# Reading an antibody interface on a zinc ribbon protein

The surface this antibody covers combines a helical face rich in arginine with neighbouring loops that contain cysteines. It belongs to a C4-type zinc ribbon domain-containing protein from Eisenbacteria bacterium, and the sequence here may be one domain of that protein.

Target: MNDQLQALVALQDLDLLIREAKDPERATQEEELGFPLGGVDKLERTRERLAKQIDDRLLQLYERMSRRYDRVVVRVEGSVCLGCFMGLPTAATRRVSDSRRVENCENCGRILYRI

Starting antibody Fv: VH: EVQLVQSGAEVKKPGESLRISCKGSGYTFTRYVIEWVRQMPGKGLEWMGDIYPDNSDTNYSPSFQGHVTISADKSISTAYLQWSSLKASDTAMYYCARGTKRGPLALSYWGQGTLVTVSS VL: DIVMTQTPLSLPVTPGEPASISCKSSQSIVSYYGIKIVVTWYLQKPGQSPQLLIYWTSNRASGVPDRFSGSGSGTDFTLKISRVEAEDVGVYYCQNSNVFTFTFGQGTKLEIK

Every structure and binding outcome below is a prediction, with no experimental measurement behind it. Residues are numbered sequentially along each chain rather than by an antibody scheme, and binder residues are marked VH or VL. Each step is compared with the working design, the best one so far.

## Step 1: VH R31E, VH E35D, VL Y33I

VH R31 lies against the like-charged target R19, VH E35 forms a salt bridge with target R68, and VL Y33 rests on target L61. How would these changes affect the interaction?

Result: They are predicted to strengthen it, and all are kept. VH E31 only grazes target R19 and R67, the other two keep their partners, and VH D50 loses its bridge to target R67. A like-charge pairing is gone, but the contacts do not establish the source of the gain.

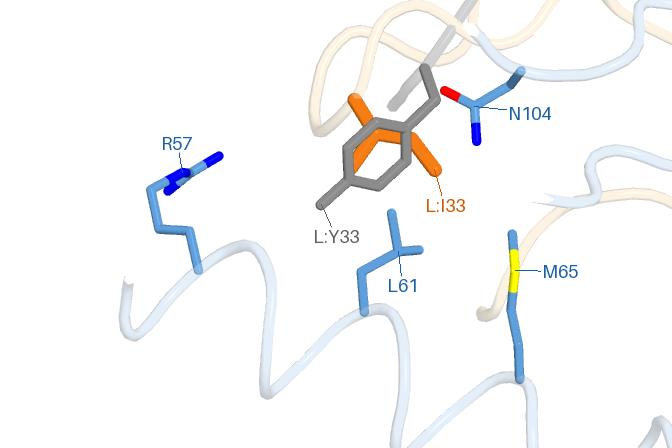
VL Y33I near target R57, L61 and M65, with the old side chain gray, the new one orange and target residues blue. Here and below, any dashes link polar atoms that lie close in one sampled model; the text counts only contacts that most of the models share.

## Step 2: VH Y52W, VL V38I

VH Y52 leans on target R67, while VL V38 brushes target E106 and N107. Is binding enhanced by this variant?

Result: No, predicted binding is essentially unaltered, and neither change is kept. VH W52 still covers target R67, and VL I38 meets target N107 and C108. Either aromatic ring seems able to lie against the arginine.

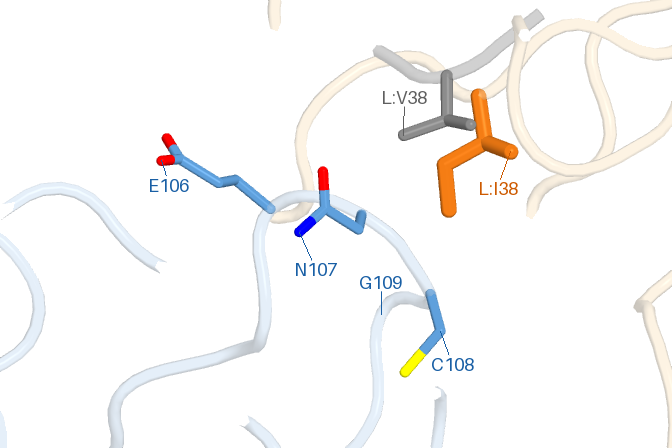
VL V38I beside target E106, N107 and C108.

## Step 3: VH T100K, VL F100Y

VH T100 just reaches target R68, and VL F100 sits against target L61 and R64. Suppose both changes were present. Would the antibody become a poorer binder?

Result: Yes, a far poorer one in the prediction, so both are dropped. No reliable pose emerges. The lysine may repel target R68, or the added hydroxyl may fit badly beside target L61.

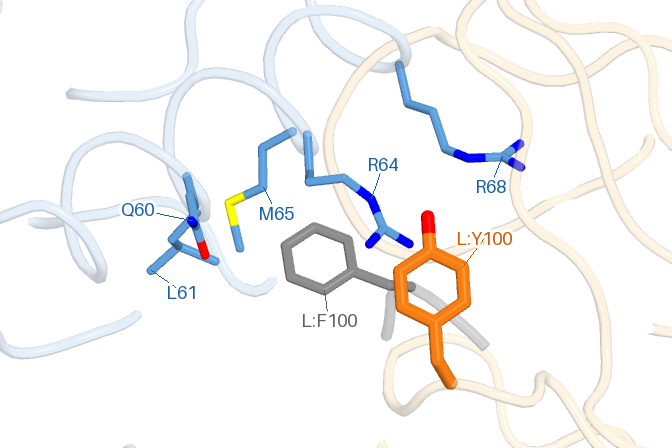
VL F100Y laid onto the earlier pose, near target L61 and R64.

## Step 4: VH Y52D, VL I33V, VL F100R

VH Y52 covers target R67, VL I33 touches target L61, and VL F100 contacts target L61 and R64. With these changes, is binding tightened or loosened?

Result: Greatly loosened, by the look of the prediction, and the variant is discarded. The model cannot place it with confidence. Losing two rings and putting a positive charge beside target R64 are plausible causes.

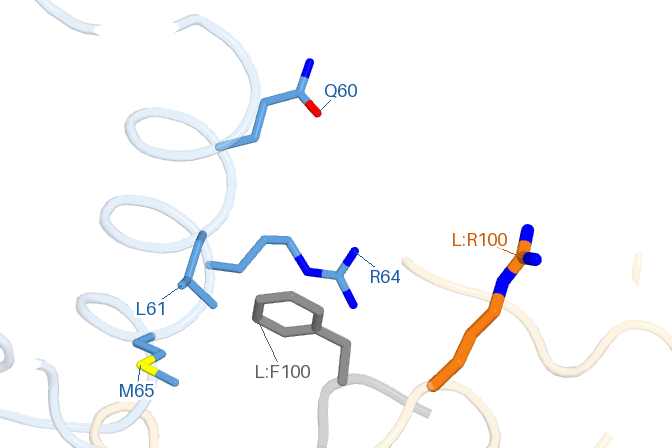
VL F100R overlaid on the earlier pose, with target L61, R64 and M65.

## Step 5: VH E31Q, VH D50N, VH D57Y, VL W56Y

VH E31 grazes target R19 and R67. VH D50 and D57 bridge to target R68 and R67 respectively, and VL W56 rests on target C84 and C108. How would these changes alter the interaction?

Result: They are expected to weaken it sharply, and none is kept. The pose is uncertain. Three negative charges vanish opposite an arginine-rich face, which probably costs the salt bridges.

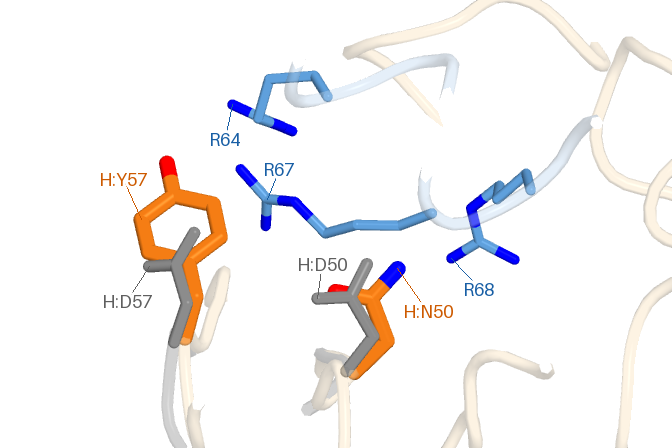
VH D57Y and D50N placed on the earlier pose, near target R64, R67 and R68.

## Step 6: VH V33F, VH L105Y

VH V33 fits against target R67 and R68, and VH L105 against target R68 and Y69. Does this variant enhance binding?

Result: No, predicted binding is much diminished, and the working design stands. No dependable complex is found. Two larger side chains may crowd the space around target R68.

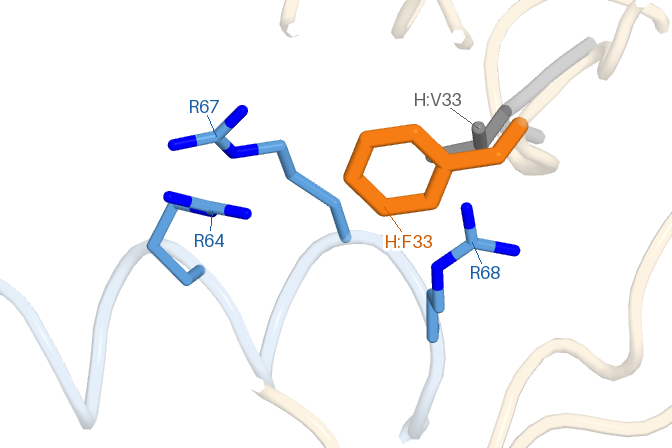
VH V33F superimposed on the earlier pose, beside target R67 and R68.

## Step 7: VH D35R, VH D57Y, VL I33M

VH D35 pairs with target R68, VH D57 pairs with target R67, and VL I33 contacts target L61. Suppose all three were replaced. Would binding be poorer?

Result: Yes, far poorer as modelled, so the changes are dropped. There is no trustworthy pose. Both acidic partners are removed, and VH R35 would likely repel target R68.

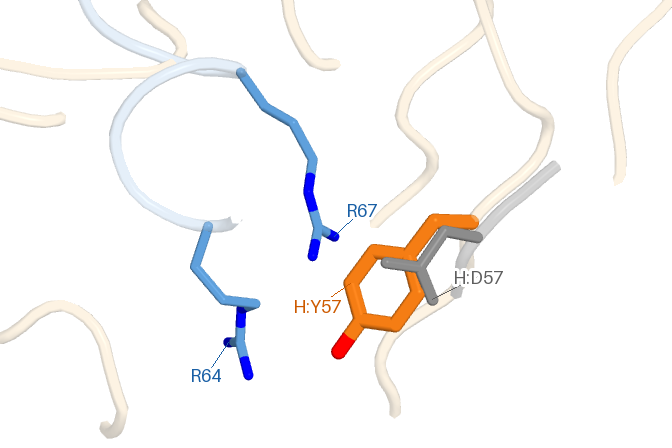
VH D57Y laid onto the earlier pose, near target R64 and R67.

## Step 8: VL I33Y, VL I35L

VL I33 rests on target L61, and VL I35 on target N104 and G109. Do these changes tighten or loosen binding?

Result: Seemingly neither, according to the prediction, and they are not kept. VL Y33 contacts target R57 and L61 and hydrogen bonds to target Q60. VL L35 lies against target L61 and N104. The new contacts bring no clear net gain.

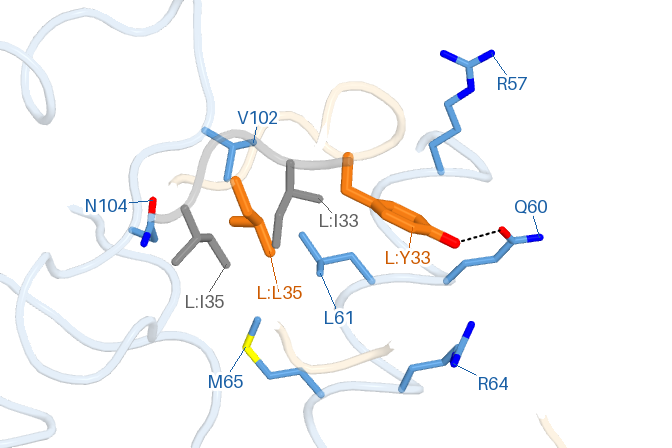
VL I35L and I33Y among target R57, Q60, L61 and N104.

## Step 9: VL V38I, VL F102Y

VL V38 lightly touches target E106 and N107, while VL F102 lies against target R68. What would this pair do to the interaction?

Result: It is predicted to strengthen it, and both changes are kept. VL Y102 retains its packing and adds a hydrogen bond to target R68, while VL I38 only grazes target N107. VH P104 gains target C108, VH L105 loses target R68 and Y69, and VL W56 loses target C84. The hydroxyl is a plausible contributor, though it is not tested alone.

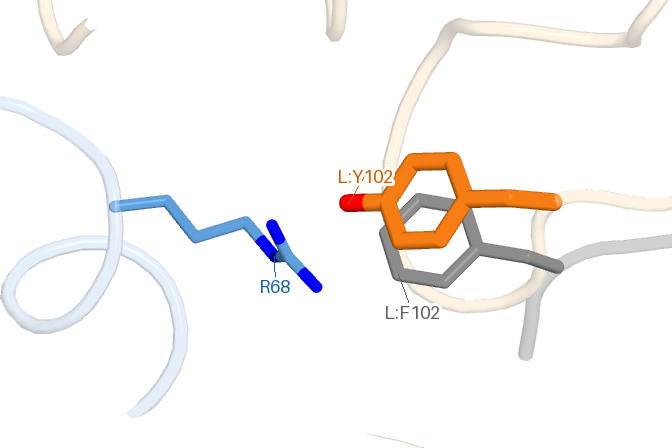
VL F102Y beside target R68.

## Step 10: VH D50Y, VL K36Y, VL V99T, VL F100I

VH D50 bridges to target R68, and VL K36 hydrogen bonds with target E106 and N107. VL V99 brushes target Y69 and C108, while VL F100 covers target L61, R64 and M65. Is binding enhanced by these changes?

Result: No, computed binding falls steeply, and all are discarded. The pose is unresolved. Losing the salt bridge may matter, but any of the changes could contribute.

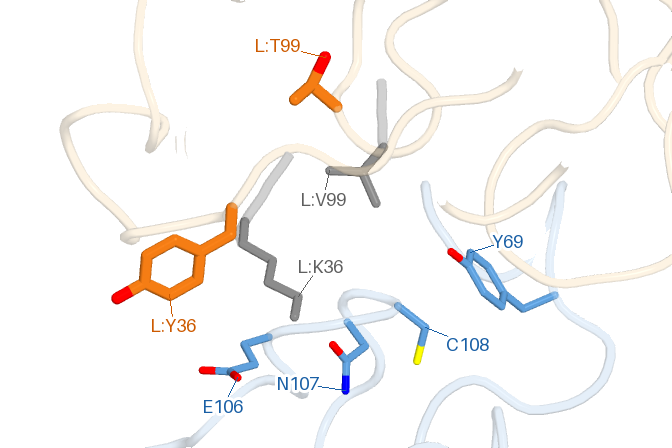
VL K36Y and V99T overlaid on the earlier pose, with target Y69, E106, N107 and C108.

## Step 11: VH E31D, VH D50R, VH G103L

VH E31 skims target R67, VH D50 pairs with target R68, and VH G103 lies just within reach of target Y69 and R110. With these changes present, would the antibody be a poorer binder?

Result: Yes, it is predicted to be much poorer, and none is kept. No convincing pose appears. Charge reversal beside target R68 probably hurts, and leucine may not fit where glycine sat.

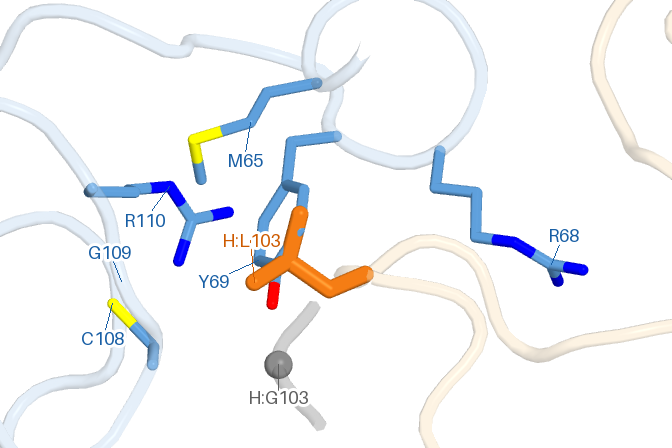
VH G103L placed on the earlier pose, near target R68, Y69 and R110.

## Step 12: VH E31R, VH R102K, VL I33F, VL I35L

VH E31 grazes target R67, and VH R102 grazes target G83 and R110. VL I33 rests on target L61, and VL I35 on target G109. Is binding tightened or loosened?

Result: Tightened, by the look of the model, and all four are kept. VL F33 spreads across target R57, L58, L61 and V102, with VL L35 against target L61 and N104. VH R31 bridges to target D23, VH K102 makes a backbone hydrogen bond with target R110, and VH N59 gains a hydrogen bond to target R64. Fuller coverage of the hydrophobic patch may explain the gain. The return of VH R31 also cautions against crediting its removal in step 1.

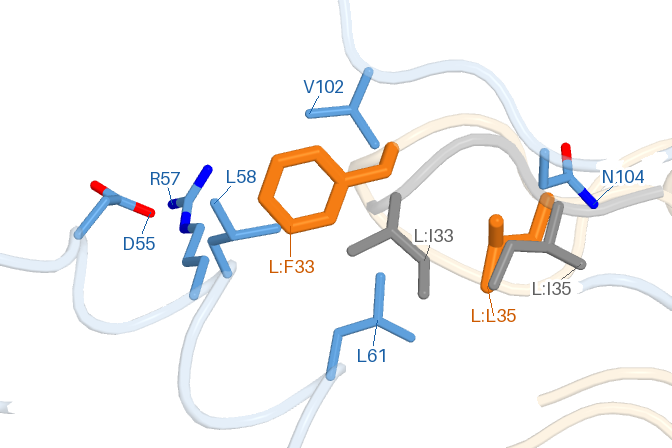
VL I33F and I35L near target R57, L58, L61, V102 and N104, with the old binder laid onto the new pose.

## Step 13: VH L105G, VL I29V

In the current model VH L105 touches target R68, while VL I29 has no consistent target contact. How would trimming both affect the interaction?

Result: It is expected to strengthen it, and both changes are kept. Neither new residue holds a steady contact. VH K101 gains a hydrogen bond to the backbone of target R67, and VL W56 regains target C84. VH P104 moves from target C108 to R68, and VH K102 loses its bond to target R110. The benefit seems indirect, perhaps from the VH loop settling differently.

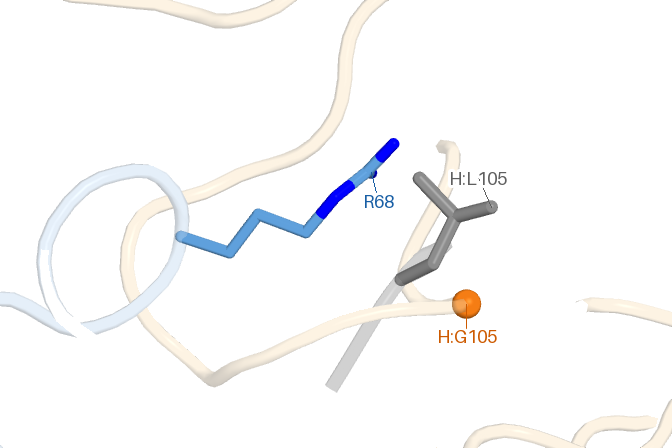
VH L105G next to target R68.

## Step 14: VL Y32F, VL F33Y, VL K36R

VL Y32 hydrogen bonds to target R57, and VL F33 covers target R57, L58, L61 and V102. VL K36 bridges to target E103 and lies near target R95, N104 and E106. Does this variant enhance binding?

Result: No, predicted binding is diminished, so it is dropped. VL R36 keeps the same contacts, but VL F32 loses the hydrogen bond. VL Y33 bonds to target Q60 and the R57 backbone while giving up L58 and V102, and VL V99 loses target L61 and R64. The new polar contacts apparently fail to repay these losses.

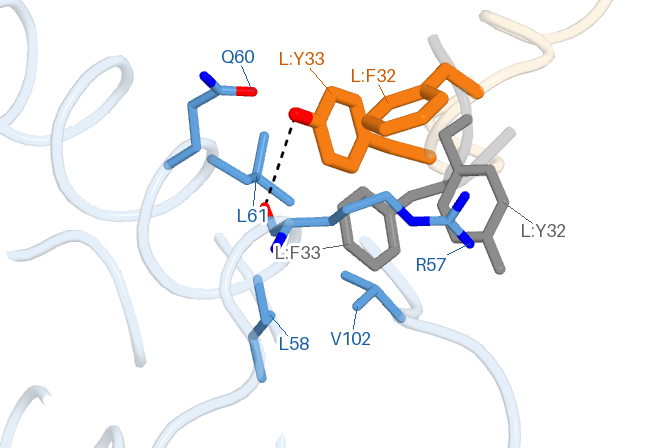
VL F33Y and Y32F with target R57, L58, Q60, L61 and V102.

## Step 15: VH R31Y, VH Y52T, VL Y32Q, VL V99W

VH R31 now lies against target R19, and VH Y52 against target R67. VL Y32 bonds to target R57, and VL V99 contacts target L61, R64 and M65. Suppose all four changed. Would binding be poorer?

Result: Yes, poorer in the prediction, and the working design stays. VH Y31 still touches target R19, and VH T52 and D50 gain polar contacts with target R67. However, VL Q32 loses the hydrogen bond, and VL W99 shifts to target M65 and Y69. VH P104 loses target R68 and Y69, and VH K101 its backbone bond with target D70. The bulky tryptophan may be displacing that VH loop.

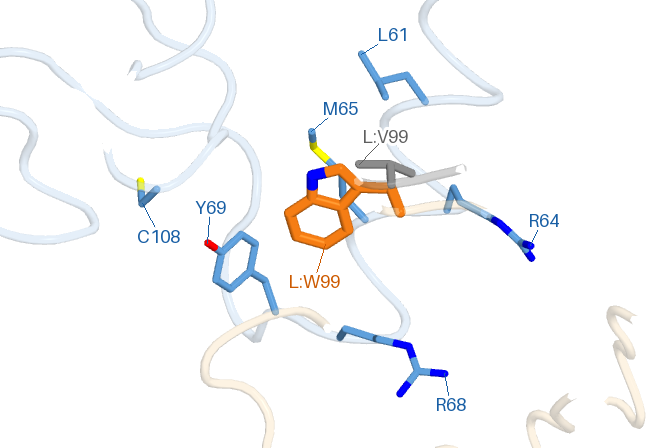
VL V99W among target L61, R64, M65 and Y69.

## Step 16: VH D57E, VL F100L

VH D57 pairs with target R67, and VL F100 rests on target L61 and R64. Do these changes tighten or loosen binding?

Result: Seemingly neither in the model, and they are not kept. VH E57 preserves the salt bridge. VL L100 loses target L61 but still contacts target R64, adding a backbone hydrogen bond, while VL V99 loses target R64. Keeping the charge and the hydrophobic character appears sufficient here.

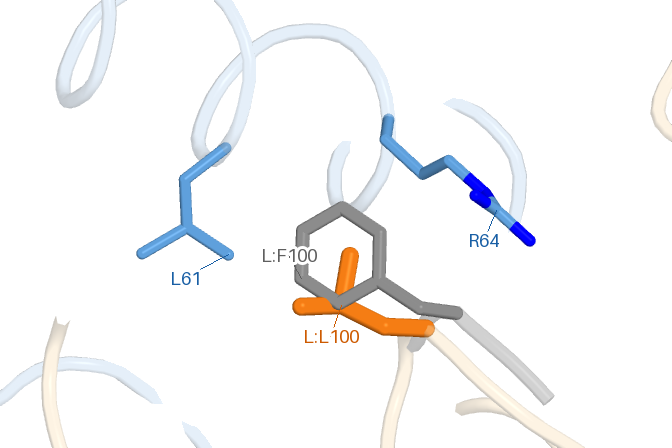
VL F100L beside target L61 and R64.

## The overall best design

The design from step 13 is predicted to bind far better than the start, with a confidently modelled interface. It carries VH E35D, R102K and L105G, together with VL I29V, Y33F, I35L, V38I and F102Y.

Final design: VH: EVQLVQSGAEVKKPGESLRISCKGSGYTFTRYVIDWVRQMPGKGLEWMGDIYPDNSDTNYSPSFQGHVTISADKSISTAYLQWSSLKASDTAMYYCARGTKKGPGALSYWGQGTLVTVSS VL: DIVMTQTPLSLPVTPGEPASISCKSSQSVVSYFGLKIIVTWYLQKPGQSPQLLIYWTSNRASGVPDRFSGSGSGTDFTLKISRVEAEDVGVYYCQNSNVFTYTFGQGTKLEIK

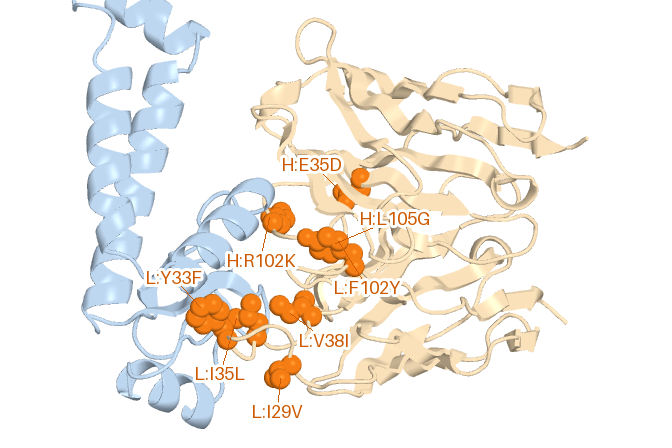
The whole final complex, with the target pale blue, the binder pale orange and side chains that differ from the start as orange spheres.

## What this target wants

The predictions favor acidic partners for target R67 and R68: aspartate at VH 35 and 50, and aspartate or glutamate at VH 57. Around these arginines they favor a compact VH V33, an aromatic ring at VH 52 and a hydrogen-bonding VL Y102. Glycine at VH 103 and 105 accompanies a loop that lies close against target R68 and Y69.

Around target L61, they favor hydrophobic packing from VL F33, L35, V99 and either phenylalanine or leucine at VL 100, with VL Y32 bonding to target R57. Along the cysteine-bearing loops, VL I38 and W56 supply packing, while VL K36 pairs with target E103.

They disfavor removing or reversing the acids facing target R67 and R68, adding bulk or positive charge beside R68, and trading packing near target L61 for polar groups. Because every step combines changes, these preferences are inferences from patterns rather than isolated effects.